Scientist: A phenylalanine sits just ahead of the serine and two glycines that end our target, the molybdopterin synthase sulfur carrier subunit from a Pseudomonadota bacterium. The binder is a nanobody, and numbering runs sequentially along each chain.

The target sequence is MMGKVNVRFFANLKDLAGTDSLDFEIKDNMTVKEFVSKLLNELPALKAMMEQRRVFISINQEMAQNDDIIKDGDEIGLLPPFSGG

The starting nanobody is QVQLVESGGGSVQAGGSLRLSCAASGSGLDFSVVGWFRQAPGKEREGVAALLIEYGITYYANSVKGRFTVSLDNAKNTVYLQMNSLKPEDTALYYCAAADKDSELGVEEEDFAYWGQGTQVTVSA

The two are predicted to dock like this:
Amino acid sequence: MMGKVNVRFFANLKDLAGTDSLDFEIKDNMTVKEFVSKLLNELPALKAMMEQRRVFISINQEMAQNDDIIKDGDEIGLLPPFSGG
Amino acid sequence: QVQLVESGGGSVQAGGSLRLSCAASGSGLDFSVVGWFRQAPGKEREGVAALLIEYGITYYANSVKGRFTVSLDNAKNTVYLQMNSLKPEDTALYYCAAADKDSELGVEEEDFAYWGQGTQVTVSA
Repeated sequence: MMGKVNVRFFANLKDLAGTDSLDFEIKDNMTVKEFVSKLLNELPALKAMMEQRRVFISINQEMAQNDDIIKDGDEIGLLPPFSGG
Repeated sequence: QVQLVESGGGSVQAGGSLRLSCAASGSGLDFSVVGWFRQAPGKEREGVAALLIEYGITYYANSVKGRFTVSLDNAKNTVYLQMNSLKPEDTALYYCAAADKDSELGVEEEDFAYWGQGTQVTVSA
């Protein structure tokens, strides 16, 4: 069973992703860690930045951990380590 | 000089609710993160909840998820912690904390520059 999430990029991550947001297909029981790995294979500029700087992940406006499970219909946010710019 | 003053602490029976307030005053009230920490007797201070202001993103410790809600009233420069379904394990001194706007984002104790004096919450069985 395949699900879908909406991925939202904050601050300068929008420029690296080339968009403010995108829909992304997921599978059942996909962890945040697995999701990020899959997403970054499609976004090389963002992957390169994240190798050098910490990026935070949110699920539905709440900060998430690597082992958290994402679900169909979730909003996933990627946040840079610095606020406002 | 930034000053944070907590209020709303007190005693309540298990299952009850309390709402903590943290009034911010002074100059330079431009924060990136505001949050709540707690310290129970004989234990290390731990993060409870935080709000990443620009993004509207919240953080909650696993032990309080679904029971506590952090919020901010910008007009009053006041941070709130609504605590529902309280348990004896929630008994602690609760501190309000804030991070400078340009600091690196995070929700760990070392990420916060400003701290209140704490307000006591006691939950009896």

How does it meet that phenylalanine, F82?

Colleague: Its CDR3 rests against target P81 and F82, while CDR2 lies along target Q61 to M63 and reaches F10 and L79. All structures and outcomes here come from computation, not experiment. Each round's substitutions are made in the nanobody and compared with the parent, the best design so far.

Scientist: Does predicted binding survive Y55L with I57L intact?

Colleague: No, it weakens greatly. In the parent, Y55 packs against target F10, L79 and P80 and hydrogen-bonds to the F82 backbone, while I57 touches target S58, Q61 to M63 and L79. The variant has no reliable placement, and neither leucine can be blamed alone.

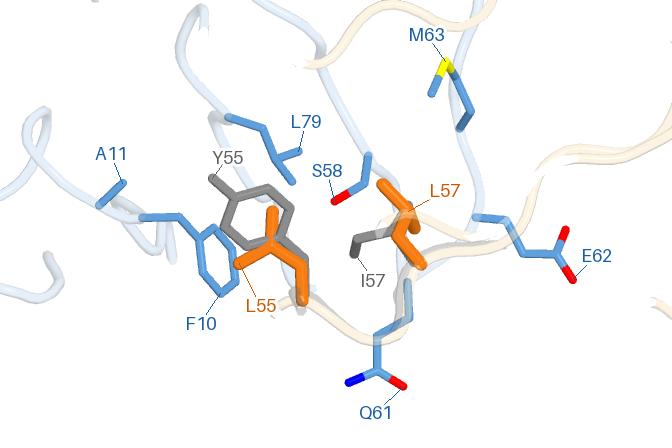
Y55L and I57L near target F10, M63 and L79, with old side chains gray, new ones orange and target residues blue. In every panel, a dashed line is a polar contact in that particular model; the description keeps to bonds found in a majority of the models.

Scientist: Is L52V a predicted gain in affinity?

Colleague: No, a large loss. L52, in CDR2, leans on target M63, and with valine no convincing complex emerges. The shorter, branched side chain may fill that space poorly.

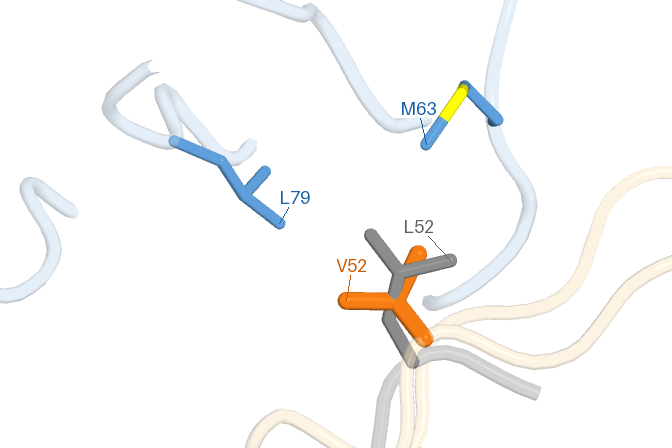
L52V beside target M63 and L79.

Scientist: Does Y55D give better modelled affinity than the parent has?

Colleague: No, far poorer, and the docking becomes uncertain. Aspartate is short and charged, probably a bad substitute for a ring lying against target F10 and L79.

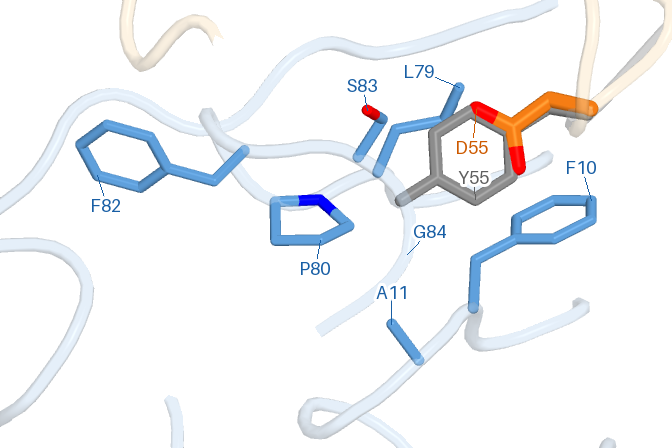
Y55D laid onto the parent's pose, near target F10, L79 and P80.

Scientist: Is the L52E variant predicted to be worse at binding?

Colleague: Yes, much worse, with no dependable pose. Glutamate has the length valine lacks but brings a charge toward target M63, so the position seems to need both reach and hydrophobicity.

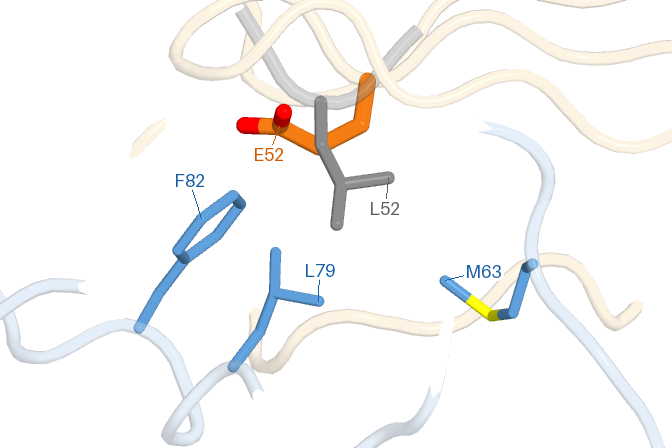
L52E near target M63, L79 and F82.

Scientist: Is S32N expected to bind more tightly or more loosely?

Colleague: Neither; about as well. S32, in CDR1, only grazes target S83, and asparagine makes no lasting contact. The parent stays.

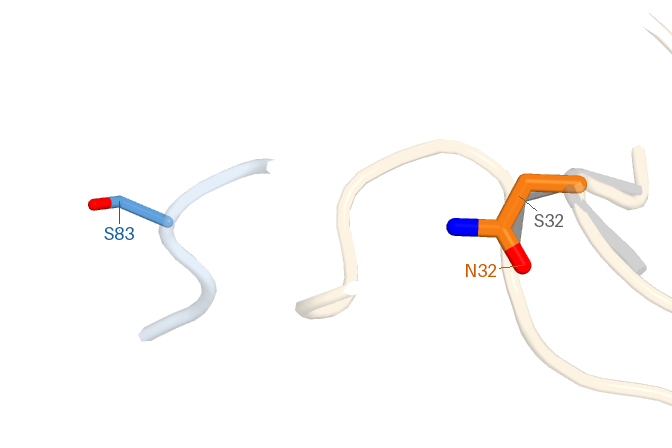
S32N beside target S83.

Scientist: Does modelled binding hold up under L52T with T58G?

Colleague: No, it falls sharply, leaving no trustworthy placement. Besides L52's contact with target M63, the parent has T58 pairing its backbone with target Q61 and M63. Threonine is short like valine, and glycine may loosen that strand, but their effects are not separated.

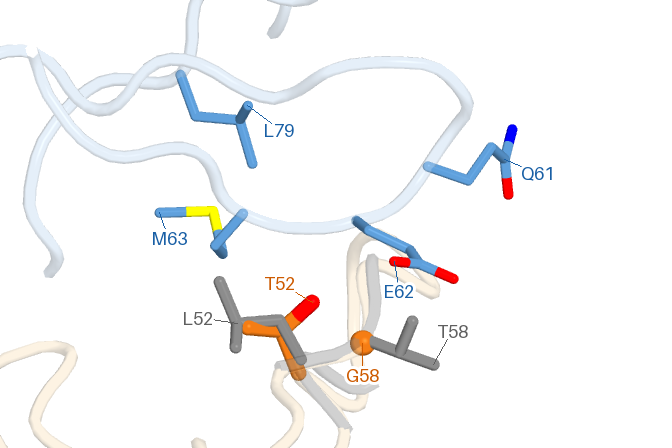
L52T and T58G near target Q61, E62 and M63.

Scientist: Do S32D and T58A together raise predicted affinity?

Colleague: No, they reduce it greatly, and the pose is unresolved. Alanine cannot make T58's side-chain hydrogen bond to the target Q61 backbone and favors strands less, while aspartate adds charge near target S83. Either could matter.

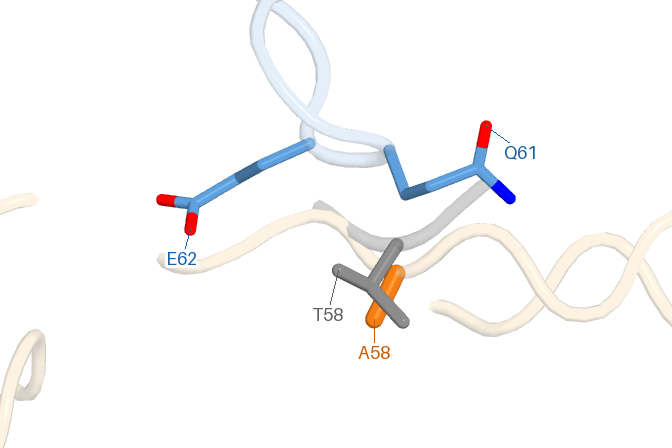
T58A laid onto the parent's pose, beside target Q61 and E62.

Scientist: Does I57V give better computed affinity than the parent has?

Colleague: Yes, better, and it becomes the parent. Valine touches the same target residues, S58, Q61 to M63 and L79. Elsewhere, binder E54 loses its hydrogen bond to target G84, and binder L105 leaves target S83. The contacts do not explain the gain; perhaps the smaller side chain fits more easily.

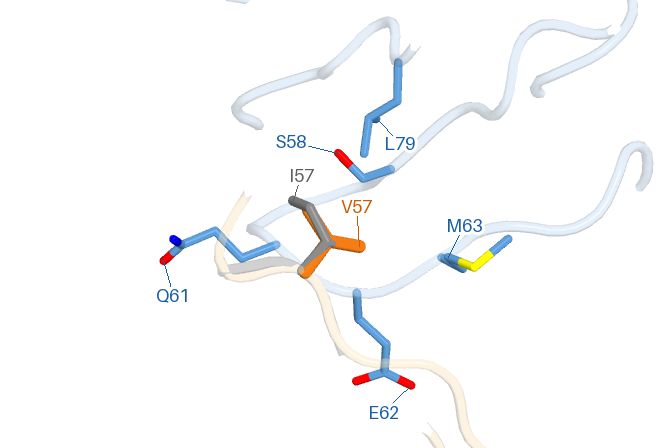
I57V among target S58, Q61, E62, M63 and L79.

Scientist: Is T58F a worse binder in the predictions?

Colleague: No, it is better, and is carried forward. The backbone pairing with target Q61 and M63 remains, while threonine's side-chain hydrogen bond goes. That bond is evidently dispensable, though no new contact accounts for the improvement.

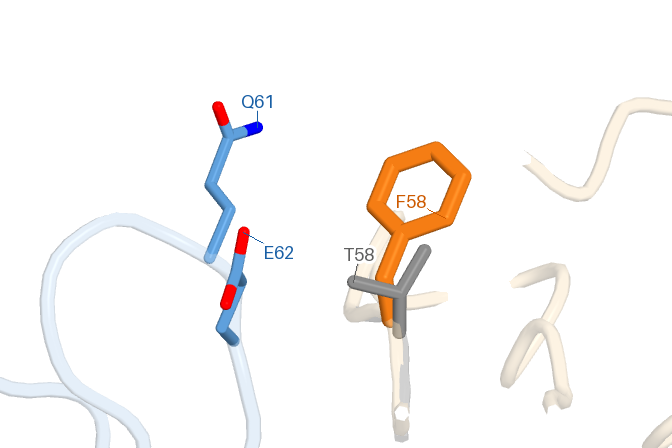
T58F beside target Q61 and E62.

Scientist: Is Y55E predicted to bind more tightly or more loosely?

Colleague: More loosely. Glutamate still packs on target F10 and L79 and hydrogen-bonds to S83, and binder K65 gains a salt bridge with target E62. But the tyrosine's contact with target P80 is gone, and the polar gains apparently do not make up for the ring.

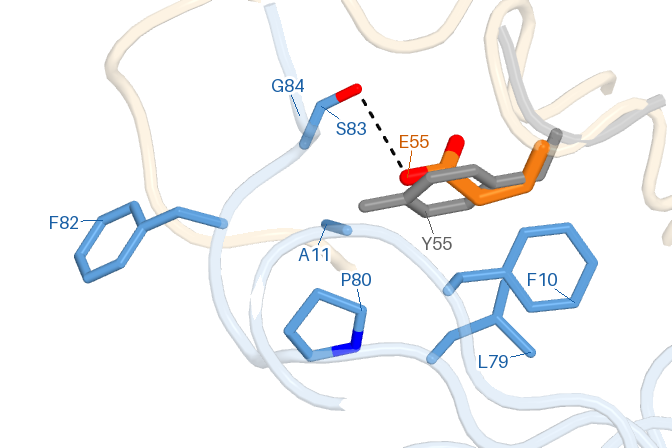
Y55E near target F10, L79, P80 and S83.

Scientist: Does predicted binding survive I53V with F58T intact?

Colleague: No, it weakens. Binder position 53 has no stable target contact either way, and T58 recovers its hydrogen bond to the target Q61 backbone. The result fits the earlier preference for phenylalanine, although I53V may contribute.

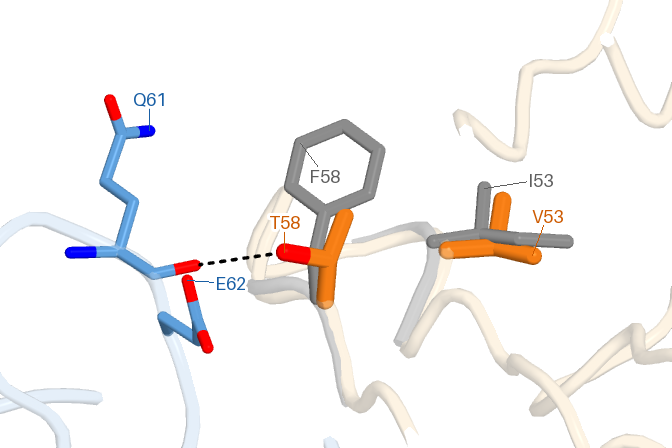
I53V and F58T, with target Q61 and E62.

Scientist: Is S103F with G106I, both in CDR3, a computed gain in affinity?

Colleague: No, a large loss. F103 packs on target F82, which serine merely brushed, and I106 stays marginal at target F56. But the nanobody shifts: its L52 and V107 leave target M63, and its Y55 leaves target P80. The added bulk may disturb the wider fit.

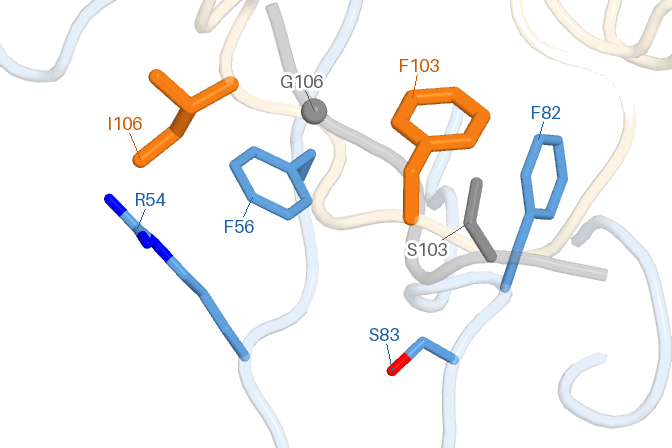
S103F and G106I near target F56 and F82.

Scientist: Does Y55V with Y59L give better predicted affinity than the parent has?

Colleague: No, far poorer, with no credible complex. The pair removes the ring against target F10, L79, P80 and S83 and another against M63. The smaller side chains probably cover too little, though I cannot divide the blame.

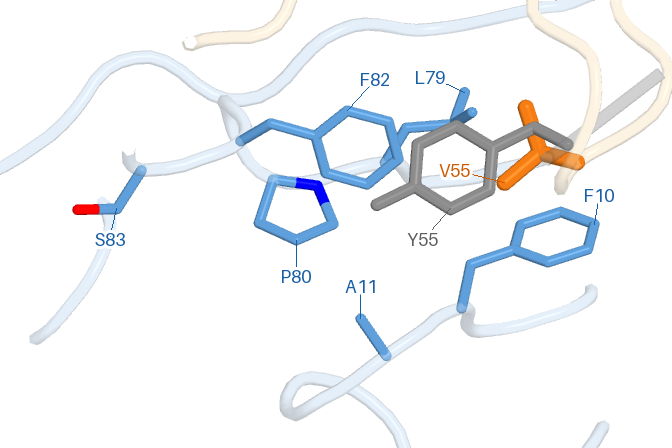
Y55V near target F10, L79 and P80.

Scientist: Is F58W expected to be worse at binding?

Colleague: No, it is equivalent. Tryptophan keeps the backbone pairing and adds packing on target Q61 without evident benefit. There seems to be room for a large ring, but F58 stays.

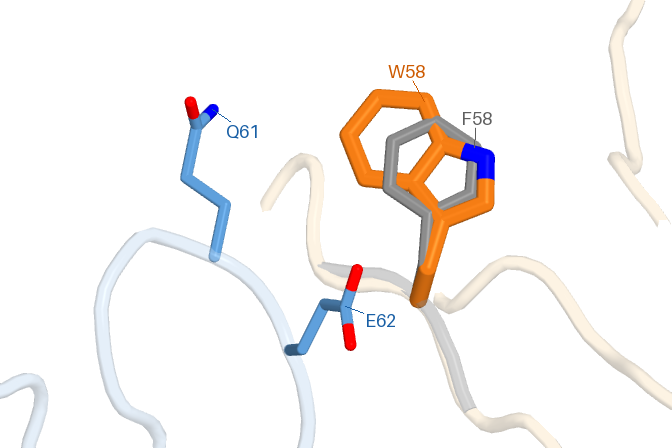
F58W beside target Q61 and E62.

Scientist: Does L105R bind more tightly or more loosely in the model?

Colleague: Far more loosely. L105, in CDR3, packs on target P81 and shares a backbone hydrogen bond with it. Arginine touches P81 and F82, but that bond disappears and the pose moves. A long, charged side chain probably suits this nonpolar patch badly.

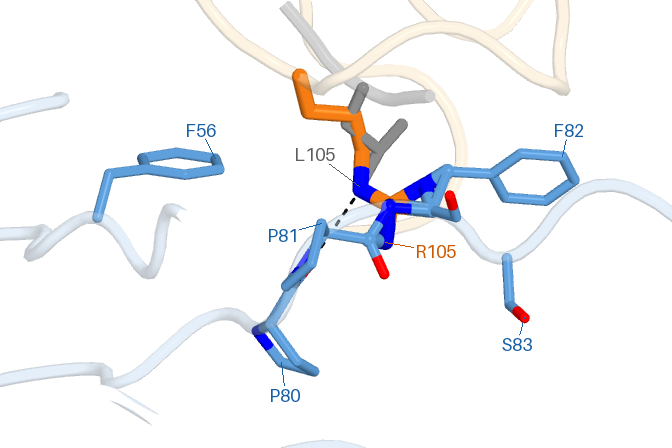
L105R near target F56, P81 and F82.

Scientist: Does computed binding survive V107Y?

Colleague: Yes, essentially unchanged. Tyrosine keeps valine's contact with target M63 and reaches target F56, while binder L52 loses touch with M63. Gain and loss may cancel, and V107 is retained.

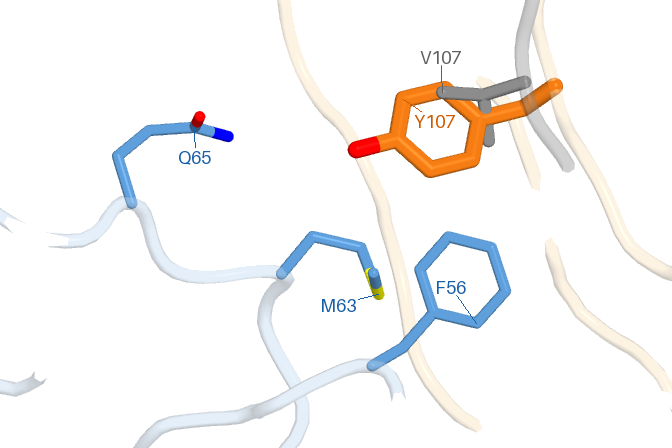
V107Y near target F56 and M63.

Scientist: Is S32R with Y55E a predicted gain in affinity?

Colleague: Yes, affinity improves, and both enter the parent. Where S32 had no lasting contact, R32 hydrogen-bonds to the target P80 backbone and packs on S83. E55 keeps target F10 and L79 but gives up P80 and S83. Binder E54 regains the target G84 backbone, K101 packs on target S83, and E104 forms a salt bridge with target R53, though Y60 leaves target E62.

Y55E alone was worse on this same parent, so arginine makes the difference, perhaps by taking over the residues tyrosine vacates. Its effect alongside tyrosine is unknown.

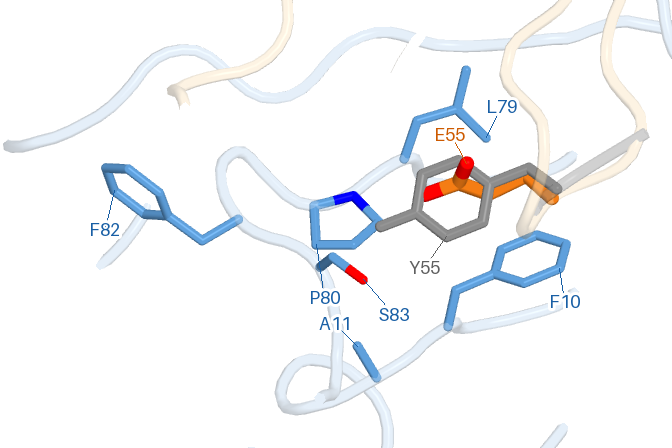
Y55E near target F10, L79, P80 and S83.

Scientist: Does E104S give better modelled affinity than the parent has?

Colleague: No, far poorer. Serine keeps target F82 but loses P81 and the salt bridge with R53. Binder R32, E54 and K101 also lose their holds on target P80, G84 and S83, respectively. Glutamate's reach and charge may help steady the whole grip on the tail.

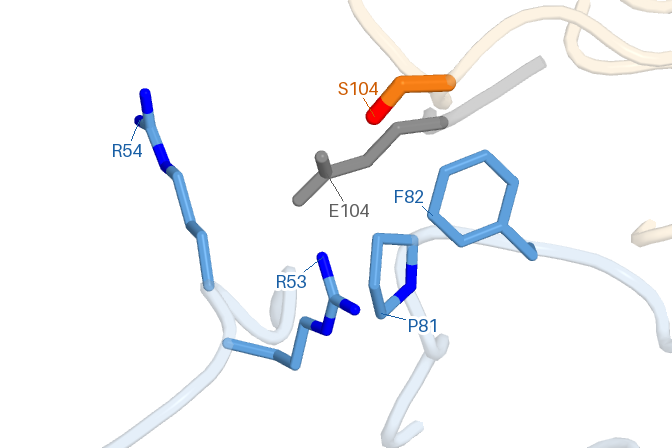
E104S near target R53, P81 and F82.

Scientist: Is G56P predicted to be worse at binding?

Colleague: Yes, it is worse. Binder G56 makes a backbone hydrogen bond to target Q61, whereas proline, which is rigid and has no amide hydrogen, hardly meets it. Binder R32 also leaves target P80 and S83, and L52 leaves M63, suggesting a distorted loop.

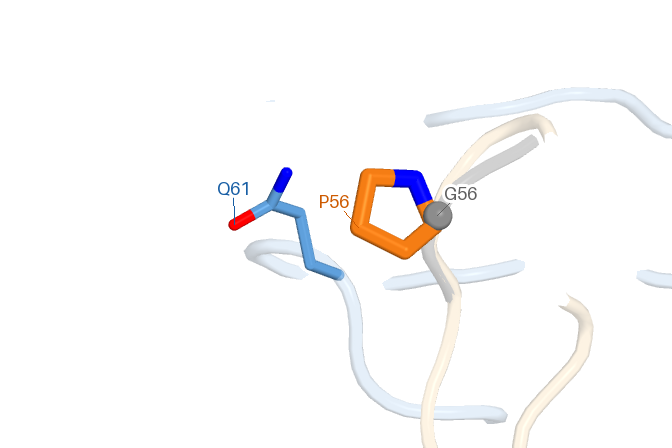
G56P beside target Q61.

Scientist: Which design is best overall?

Colleague: The one carrying S32R, Y55E, I57V and T58F. It is predicted to bind far better than the start, with a confidently modelled interface.

Its sequence is QVQLVESGGGSVQAGGSLRLSCAASGSGLDFRVVGWFRQAPGKEREGVAALLIEEGVFYYANSVKGRFTVSLDNAKNTVYLQMNSLKPEDTALYYCAAADKDSELGVEEEDFAYWGQGTQVTVSA

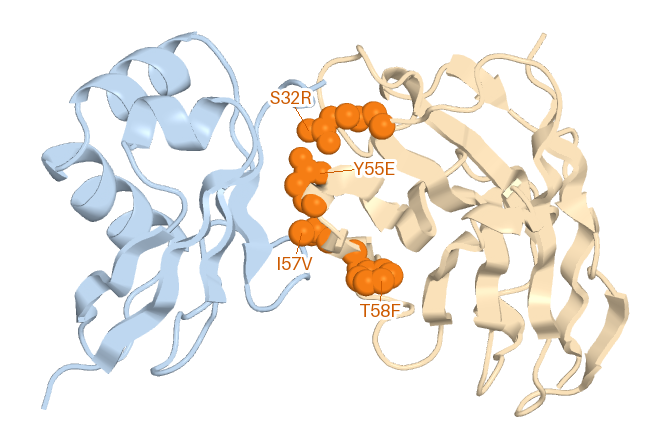
The whole final complex, with the target pale blue, the binder pale orange and side chains that differ from the start as orange spheres.

Scientist: So what does this target want from a binder?

Colleague: The predictions favor a CDR2 whose backbone pairs with target Q61 and M63, with glycine at binder position 56, compact valine at 57 and an aromatic residue at 58. Binder L52, Y59 and V107 give M63 hydrophobic cover. Position 55 needs enough length to lie on target F10 and L79: tyrosine, or glutamate when partnered by R32.

At the tail, they favor R32 reaching the target P80 backbone, binder E54 hydrogen-bonding to target S83 and G84, E104 pairing with target R53, and L105 against target P81.

They disfavor valine or glutamate at binder position 52, aspartate at 55, proline at 56, serine at 104, arginine at 105, and bulk added at 103 and 106 together. An extra contact is not enough in itself, especially when it comes at the cost of the surrounding fit.